# A nanobody on a transposase fragment, one mutation at a time

The surface this binder covers is built mostly from helices. Greasy side chains and small ones make up its middle, while lysines, a histidine and aspartates sit around them. It belongs to an ISAs1 family transposase from the bacterium Allofrancisella inopinata, and the chain used here may be only one domain of the protein. The binder is a nanobody, a single antibody domain that grips mainly with three loops: CDR1, CDR2 and CDR3.

Every structure and every binding outcome below is a structure prediction model's reasonable guess; none of it was measured.

Target: MSTKATASIFHHFEQVSDPRINRKKRHKLIDIFFMTITAVICGANNWVMIEEFCKSKEEWLNNILDLENGIPSHDTFGRVFAALNTQEFIECFNQWMKDI

Starting binder: QVQLQESGGGLVQAGGSLKLSCTASGLDLIFFIVGWFRQIARKKREFVASIYWYDGSTNYLDSVKGRFIISRDDAKNTLYLQMNSLKPEDTAVYYCAAVRASYGPLSLDNAKYWGQGTQVTVSS

Predicted starting complex, target first:
């Protein structure tokens, strides 16, 4: 996936609602999306593999995202996506795929 | 060592034009939103224009729309602001600024990197 397509994730997904109202958030929703999308494109197919990919690419991710709290655990990825408005996410994903 | 360096400021008569430049070092701008703010004497800095580096999409302050054109040159890692039809009220110190796209649209509150500023003076 090209660097331009990778960078376009931020613009396409910024409108998705964060389900984590009234909680301390160690990771921005858009950062969680960026990490998940890039990991899945690179072959990760479960939350444990996503965490492992992100840890292996932590320097690269930190240069792009400025991750104050490092890589989220696989449980964090799973909980956020389980609570997410799936229609909002899918609409953003479909539009992103059309534009890349 | 991140550095934003502005140039191109100066004195110009009302109705004239001026082109500002901002060269970035130490950043991969493709993941950034880059833009211009200005500070009119004794006021808060105000947003002027921004560009998403990866696709060139832009935003402008309403009062400069149609007169100012933001652009970038990826090969030179340089942001530009073409200022046309200048008015005395455009007199300000102009600052280049940048934020990672992951922090959302560029604003005074979220800008991470700033230049030192360049003075633009528009005489009547």

Residues are numbered straight along each chain. In the starting model, CDR1 and CDR2 lie over the target's first helix, around T3, K4, A7 and H11. CDR3 reaches F10, K28 and the stretch from N63 to D66. Each round changes the best design so far, called the parent, and a mutation is carried forward only if the predicted binding improves.

## CDR1 and CDR2 on the first helix

The first round makes Y54->W in CDR2. In the parent, Y54 packs against the target's A7, S8 and H11 and hydrogen-bonds to H11. With Y54->W, the binder is expected to bind about as tightly, so the parent stays. W54 rests on K4 and A7 instead, and the hydrogen bond to H11 is gone. Probably the broad aromatic contact makes up for the lost polar one.

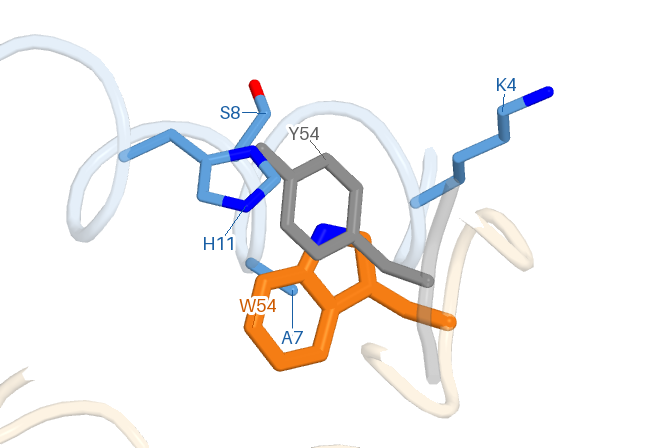
Y54->W with the target's K4, A7, S8 and H11; the old side chain is gray, the new one orange and the target's residues blue. The close-ups each come from a single predicted structure, whose polar contacts are dashed; the description keeps to bonds found in a majority of the models.

Next comes I30->V in CDR1, a trim of one greasy side chain to a slightly smaller one. I30 packs on the target's T3 and K4. The predicted binding outcome for I30->V, with the parent as the point of comparison, is a wash, and the parent is kept. V30 still reaches T3 but no longer K4. The likely reason is that so small a change in size, with no change in character, matters little here.

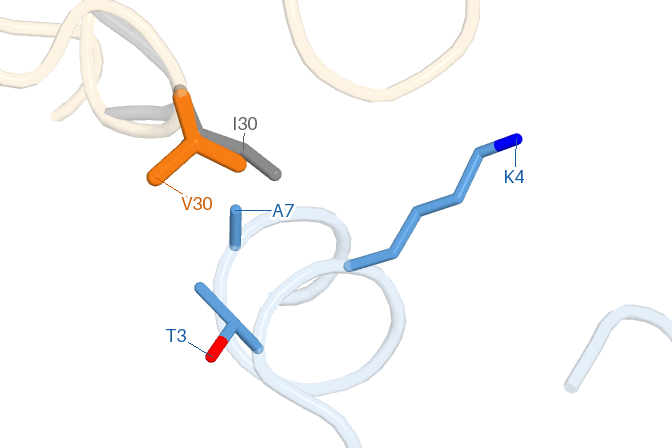
I30->V beside the target's T3, K4 and A7.

## The outer part of CDR3 and the CDR2 turn

P105->G falls in CDR3, away from the main contacts. The parent's P105 only grazes the target's E14. With P105->G, the predicted hold of the binder on the target is essentially unchanged, and the parent stays. G105 makes no lasting contact. Some contacts elsewhere drop out too, including Y54's hydrogen bond to H11, yet the prediction hardly moves. P105 probably contributes little directly.

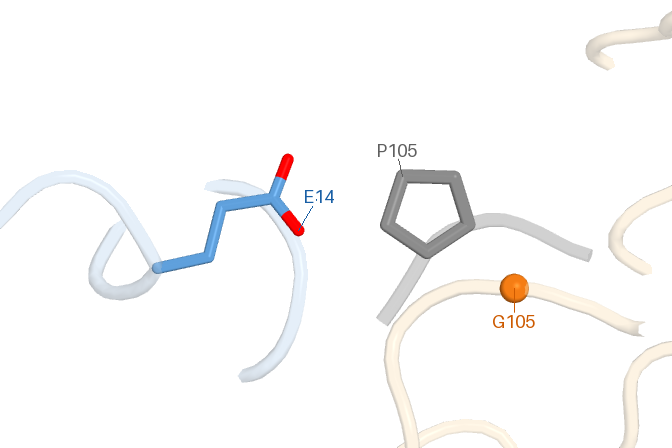
P105->G and the target's E14.

D55->V swaps a charged CDR2 residue for a greasy one. D55 has only slight contact with the target's K4 and H11. With D55->V, the binder is expected to bind much less tightly, and the mutation is dropped. The model no longer settles on a reliable placement for the binder, so there are no new contacts to read. D55's light touch on the target doesn't explain so large an effect.

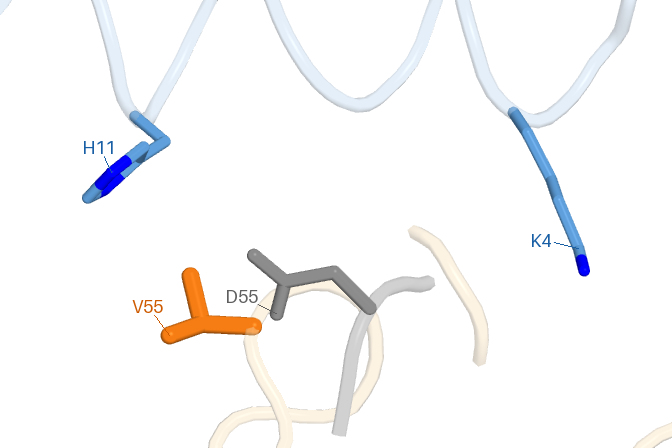
D55->V near the target's K4 and H11.

The next round pairs two CDR2 mutations, Y52->F + Y54->N. Y52 packs on the target's H11, and Y54 covers A7, S8 and H11 with a hydrogen bond to H11. The predicted binding outcome for the pair, against the parent, is a loss, so neither is kept. F52 now has only a faint contact with A7. N54 packs on K4 and A7, and its side chain hydrogen-bonds to the backbone of K4. Between them the two positions give up H11, which may be the cost, though this round can't divide the blame.

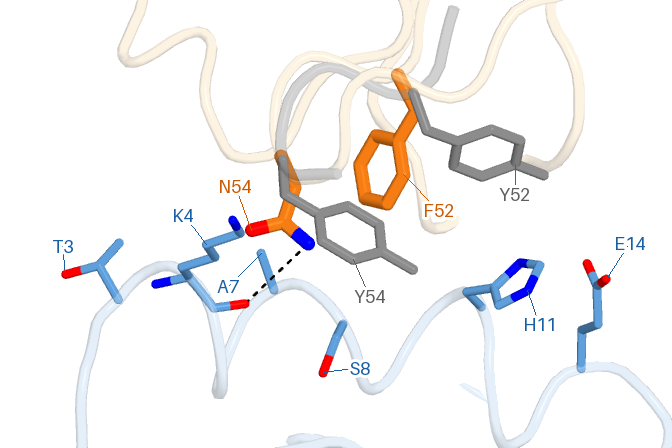
Y52->F + Y54->N with the target's T3, K4, A7, S8, H11 and E14.

## The middle of CDR3, and CDR2 again

A101->Y + S102->D changes two neighbors in CDR3. Both A101 and S102 pack on the target's F10. With A101->Y + S102->D, the hold of the binder on the target is predicted to loosen, and the parent stays. On paper the new contacts look good: Y101 packs on F10 and H11 and hydrogen-bonds to H11, while D102 forms a salt bridge with K28. But the whole binder shifts, and Y52 and Y54 lose contacts with H11. The new side chains may be too demanding for the old placement, though the pair can't be separated.

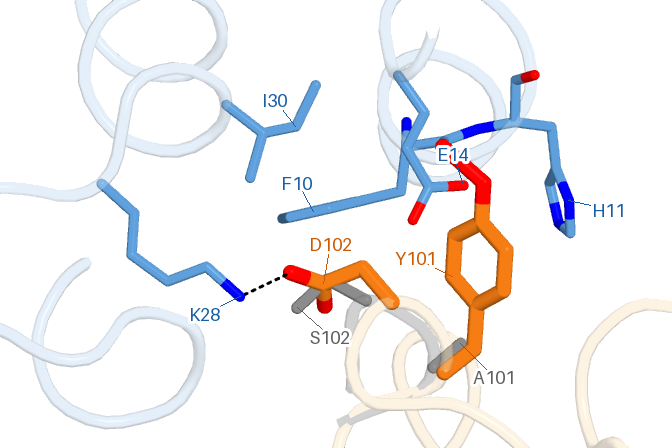
A101->Y + S102->D, with the old binder laid onto the new pose and the target's F10, H11, E14, K28 and I30 drawn.

D55->E returns to the CDR2 aspartate, keeping its negative charge on a longer side chain. The parent's D55 still has just that slight contact with the target's K4 and H11. With D55->E, the binder is expected to bind much less tightly, and the mutation is not kept. Again the model finds no trustworthy placement. Since the charge is preserved, charge alone evidently doesn't satisfy this position; the contacts don't say what else does.

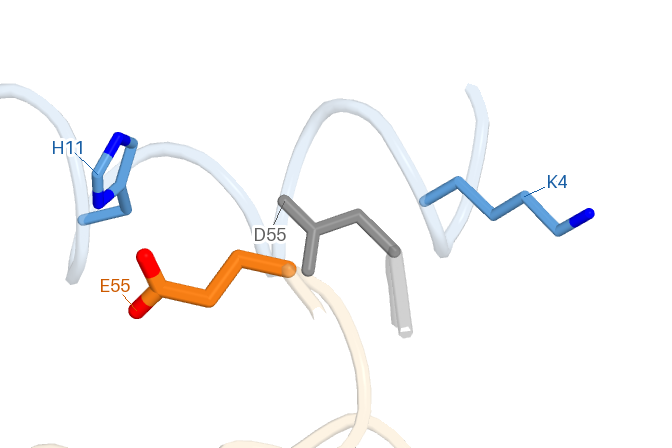
D55->E near the target's K4 and H11.

Y52->F now stands alone, removing a single hydroxyl from the side chain that packs on the target's H11. The predicted binding outcome for Y52->F, measured against the parent, is a large loss, and Y52 stays. No dependable pose emerges. The ring is still there, so the hydroxyl seems to matter, but the parent's contacts show no hydrogen bond from it to the target. Oddly, the same mutation looked less harmful when joined by Y54->N, a reason for caution.

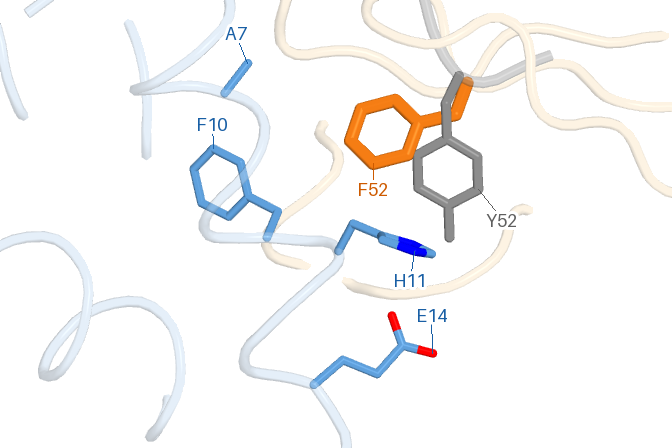
Y52->F with the target's A7, F10, H11 and E14.

## The N63 to D66 stretch

K112->R sits near the end of CDR3, where K112 forms a salt bridge with the target's D66. With K112->R, the predicted hold of the binder on the target is about the same, and the parent is kept. R112 carries the same positive charge but shows no lasting contact with the target. That suggests the modelled salt bridge adds little to the predicted binding by itself.

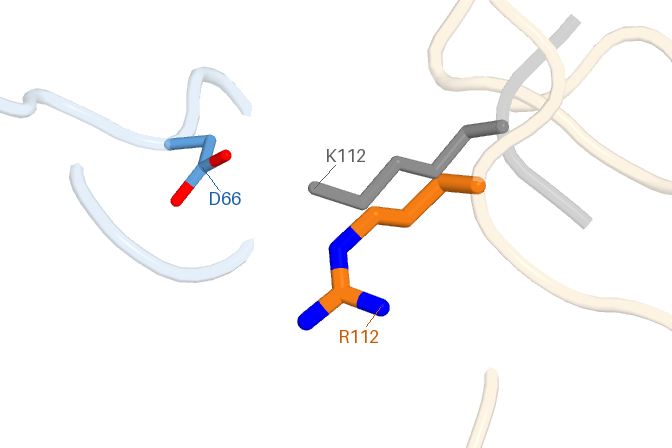
K112->R and the target's D66.

Y54->T brings a much smaller side chain to the CDR2 position that covers the target's A7, S8 and H11. With Y54->T, the binder is expected to bind about as tightly as the parent, which stays in place. T54 packs on A7 alone. Since both a bulky tryptophan and a small threonine are tolerated here, contact with A7 may be most of what the position needs.

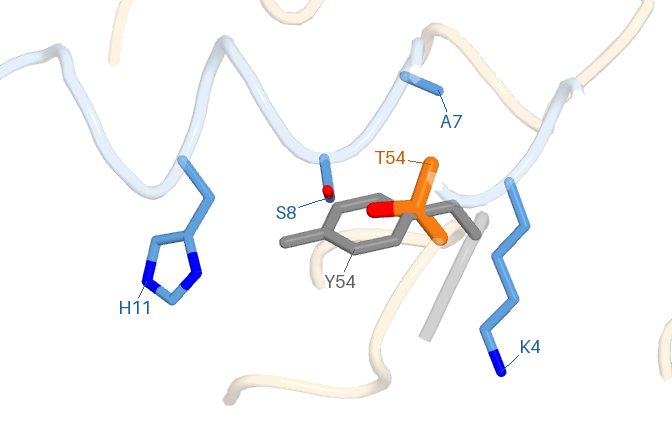
Y54->T with the target's K4, A7, S8 and H11.

R100->T shortens a long, charged CDR3 side chain. R100 hydrogen-bonds to the backbone of the target's N63 and I64 and packs on L65 and D66. The predicted binding outcome for R100->T, compared with the parent, is a gain, and the design carrying T100 becomes the new parent. T100 keeps a hydrogen bond to the backbone of I64. Around it, the binder's F31 gains packing on F10 and F34, and S102 gains a hydrogen bond to K28. A compact polar side chain may simply fit better here than a long one.

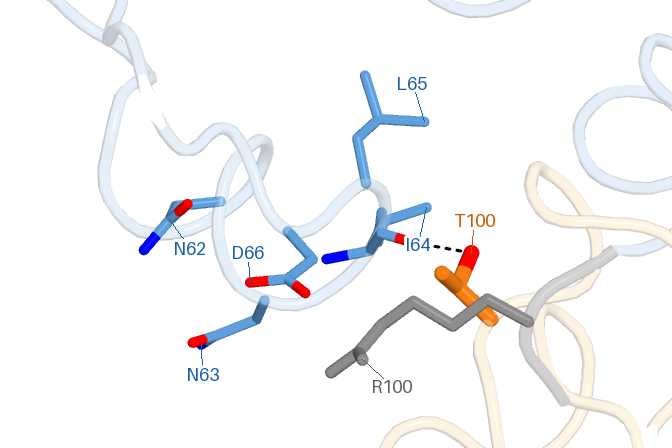
R100->T with the target's N62, N63, I64, L65 and D66.

## S102 between K28 and D31

The next round combines Y54->W in CDR2 with S102->K in CDR3. In the new parent, Y54 packs on the target's A7 and S8, while S102 packs on F10 and hydrogen-bonds to K28 and D31. With Y54->W + S102->K, the hold of the binder on the target is predicted to loosen greatly, and the parent stays. W54 keeps A7. K102 forms a salt bridge with D31 but also brings its positive charge close to that of K28. That repulsion is a plausible cost, and Y54->W looked harmless on the earlier parent, but the pair isn't separated here.

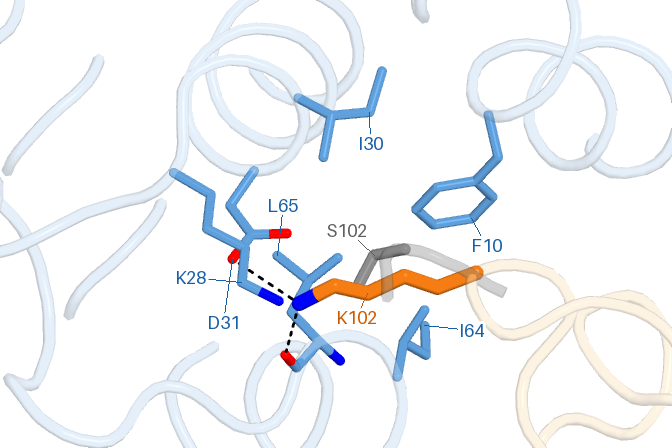
S102->K, from the round that also carries Y54->W, with the target's F10, K28, I30, D31, I64 and L65.

T100->L tests a greasy side chain where T100 hydrogen-bonds to the backbone of the target's I64. With T100->L, the binder is expected to bind much less tightly, and T100 stays. L100 packs on I64 but can't make that hydrogen bond with its side chain. F31 also loses its packing on T6 and F10. The position probably wants a polar group, not just bulk.

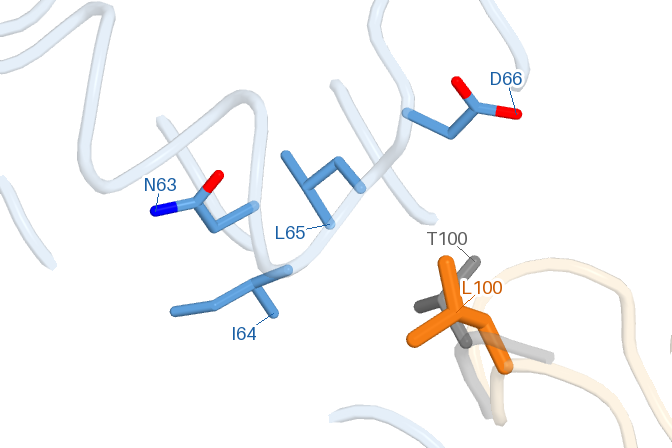
T100->L with the target's N63, I64, L65 and D66.

## K4 and F10

I30->D + P105->S joins a CDR1 mutation to one in outer CDR3. I30 packs on the target's T3 and K4; P105 has no lasting contact in this parent. The predicted binding outcome for the pair, with the parent as the reference, is a gain, and both mutations are carried forward. D30 still packs on T3 and K4 and adds a salt bridge with K4. The binder's D74, in the framework, also forms one with K4. S105 touches nothing on the target. Opposite charges meeting at K4 are the likelier source of the gain, but P105->S was never tried alone.

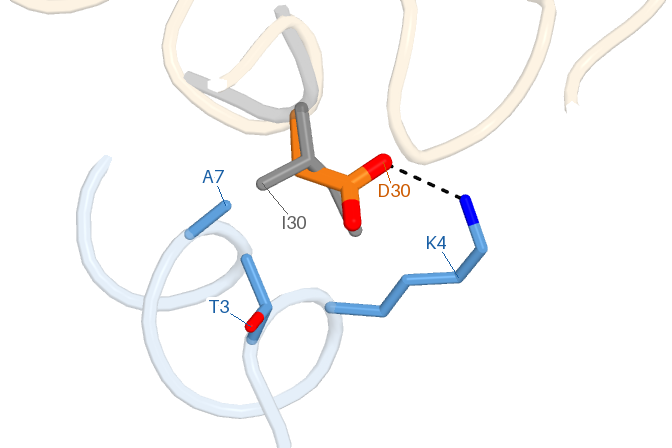
I30->D with the target's T3, K4 and A7.

A101->L enlarges a small greasy side chain in the middle of CDR3, where A101 packs on the target's F10. With A101->L, the hold of the binder on the target is predicted to tighten, so the mutation is kept and the parent changes again. L101 packs on both A7 and F10. More greasy surface against two greasy neighbors is the probable reason.

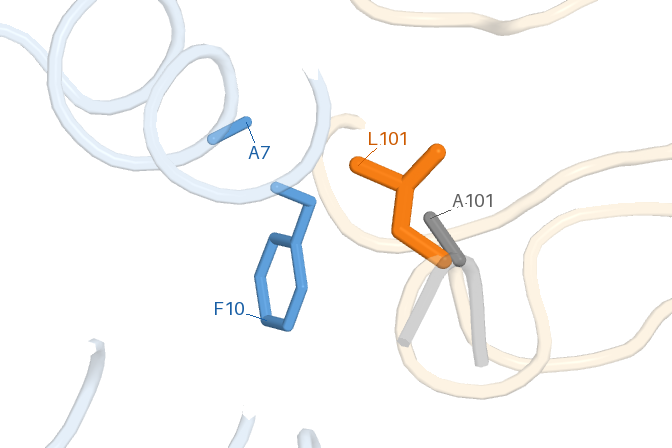
A101->L with the target's A7 and F10.

Y54->D + S102->Q changes CDR2 and CDR3 together. Y54 packs on the target's K4, A7 and S8; S102 packs on L65 and hydrogen-bonds to K28 and D31. With Y54->D + S102->Q, the binder is expected to bind much less tightly, and the parent stays. D54 packs on A7 and H11 and hydrogen-bonds to H11. Q102 packs on F10 and L65, and its side chain hydrogen-bonds to the backbone of L65. The lost hydrogen bonds to K28 and D31 may be what hurts, though either mutation could be responsible.

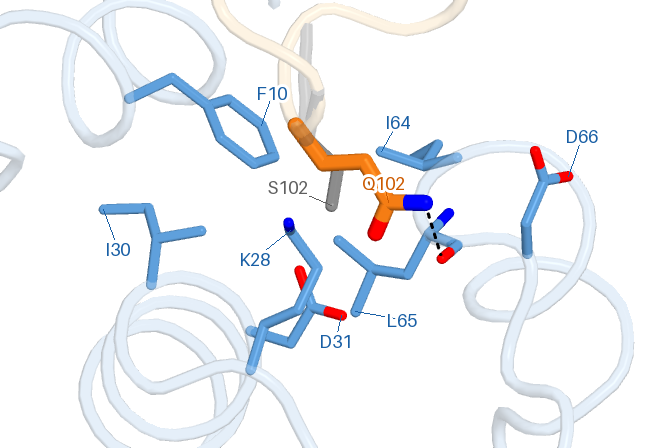
S102->Q, from the round that also carries Y54->D, with the target's F10, K28, I30, D31, I64, L65 and D66.

S102->P changes the same CDR3 serine by itself, with its hydrogen bonds to the target's K28 and D31 at stake. The predicted binding outcome for S102->P, set against the parent, is a loss, and S102 remains. P102 packs on F10 and I64 but makes neither hydrogen bond, as expected of a side chain with no polar group. Greasy contact doesn't seem to replace them.

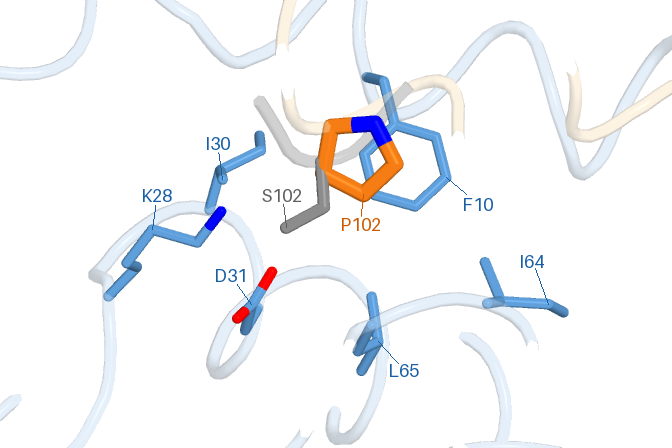
S102->P with the target's F10, K28, I30, D31, I64 and L65.

## The overall best

The best design is the parent that came out of A101->L. It carries I30->D, R100->T, A101->L and P105->S, and its predicted binding is far better than the starting binder's.

Final binder: QVQLQESGGGLVQAGGSLKLSCTASGLDLDFFIVGWFRQIARKKREFVASIYWYDGSTNYLDSVKGRFIISRDDAKNTLYLQMNSLKPEDTAVYYCAAVTLSYGSLSLDNAKYWGQGTQVTVSS

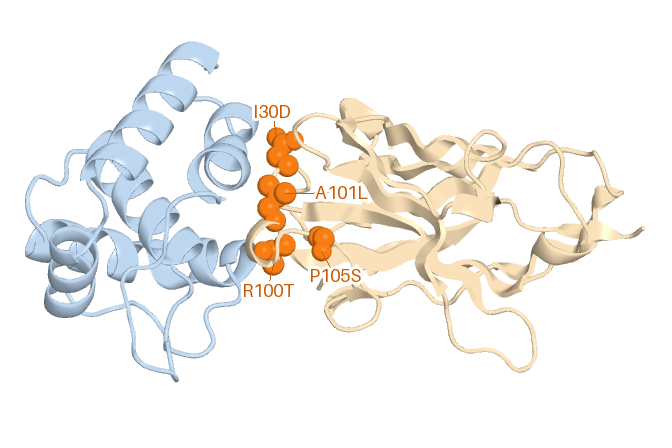
The whole final complex, with the target pale blue, the binder pale orange and the side chains that differ from the start shown as orange spheres.

## What this target wants from a binder

The predictions favor a greasy center with well-matched polar contacts around it. Position 101 does best with a mid-sized greasy side chain, leucine, against the target's A7 and F10. F31, never varied, packs among T3, T6, A7, F34 and I64 in the final model, so an aromatic there is worth keeping.

At position 100, a compact side chain that can hydrogen-bond to the backbone of I64 is favored over both a long charged one and a greasy one. At 102, serine fits between K28 and D31, and every replacement tried there came with a predicted loss, though only proline was tested alone. At position 30, a negative charge facing K4 looks promising, with the reservation that it arrived alongside P105->S.

Position 54 is forgiving: tryptophan and threonine each did about as well as tyrosine, and the losses there came only in pairs. Y52 and D55 are best left alone, even though their contacts don't explain why. K112 pairs with D66 in the model, but arginine did about as well without that contact. What to avoid, then, is a greasy side chain at 100, a positive charge beside K28, and the assumption that a new salt bridge or hydrogen bond always pays for the contacts it displaces.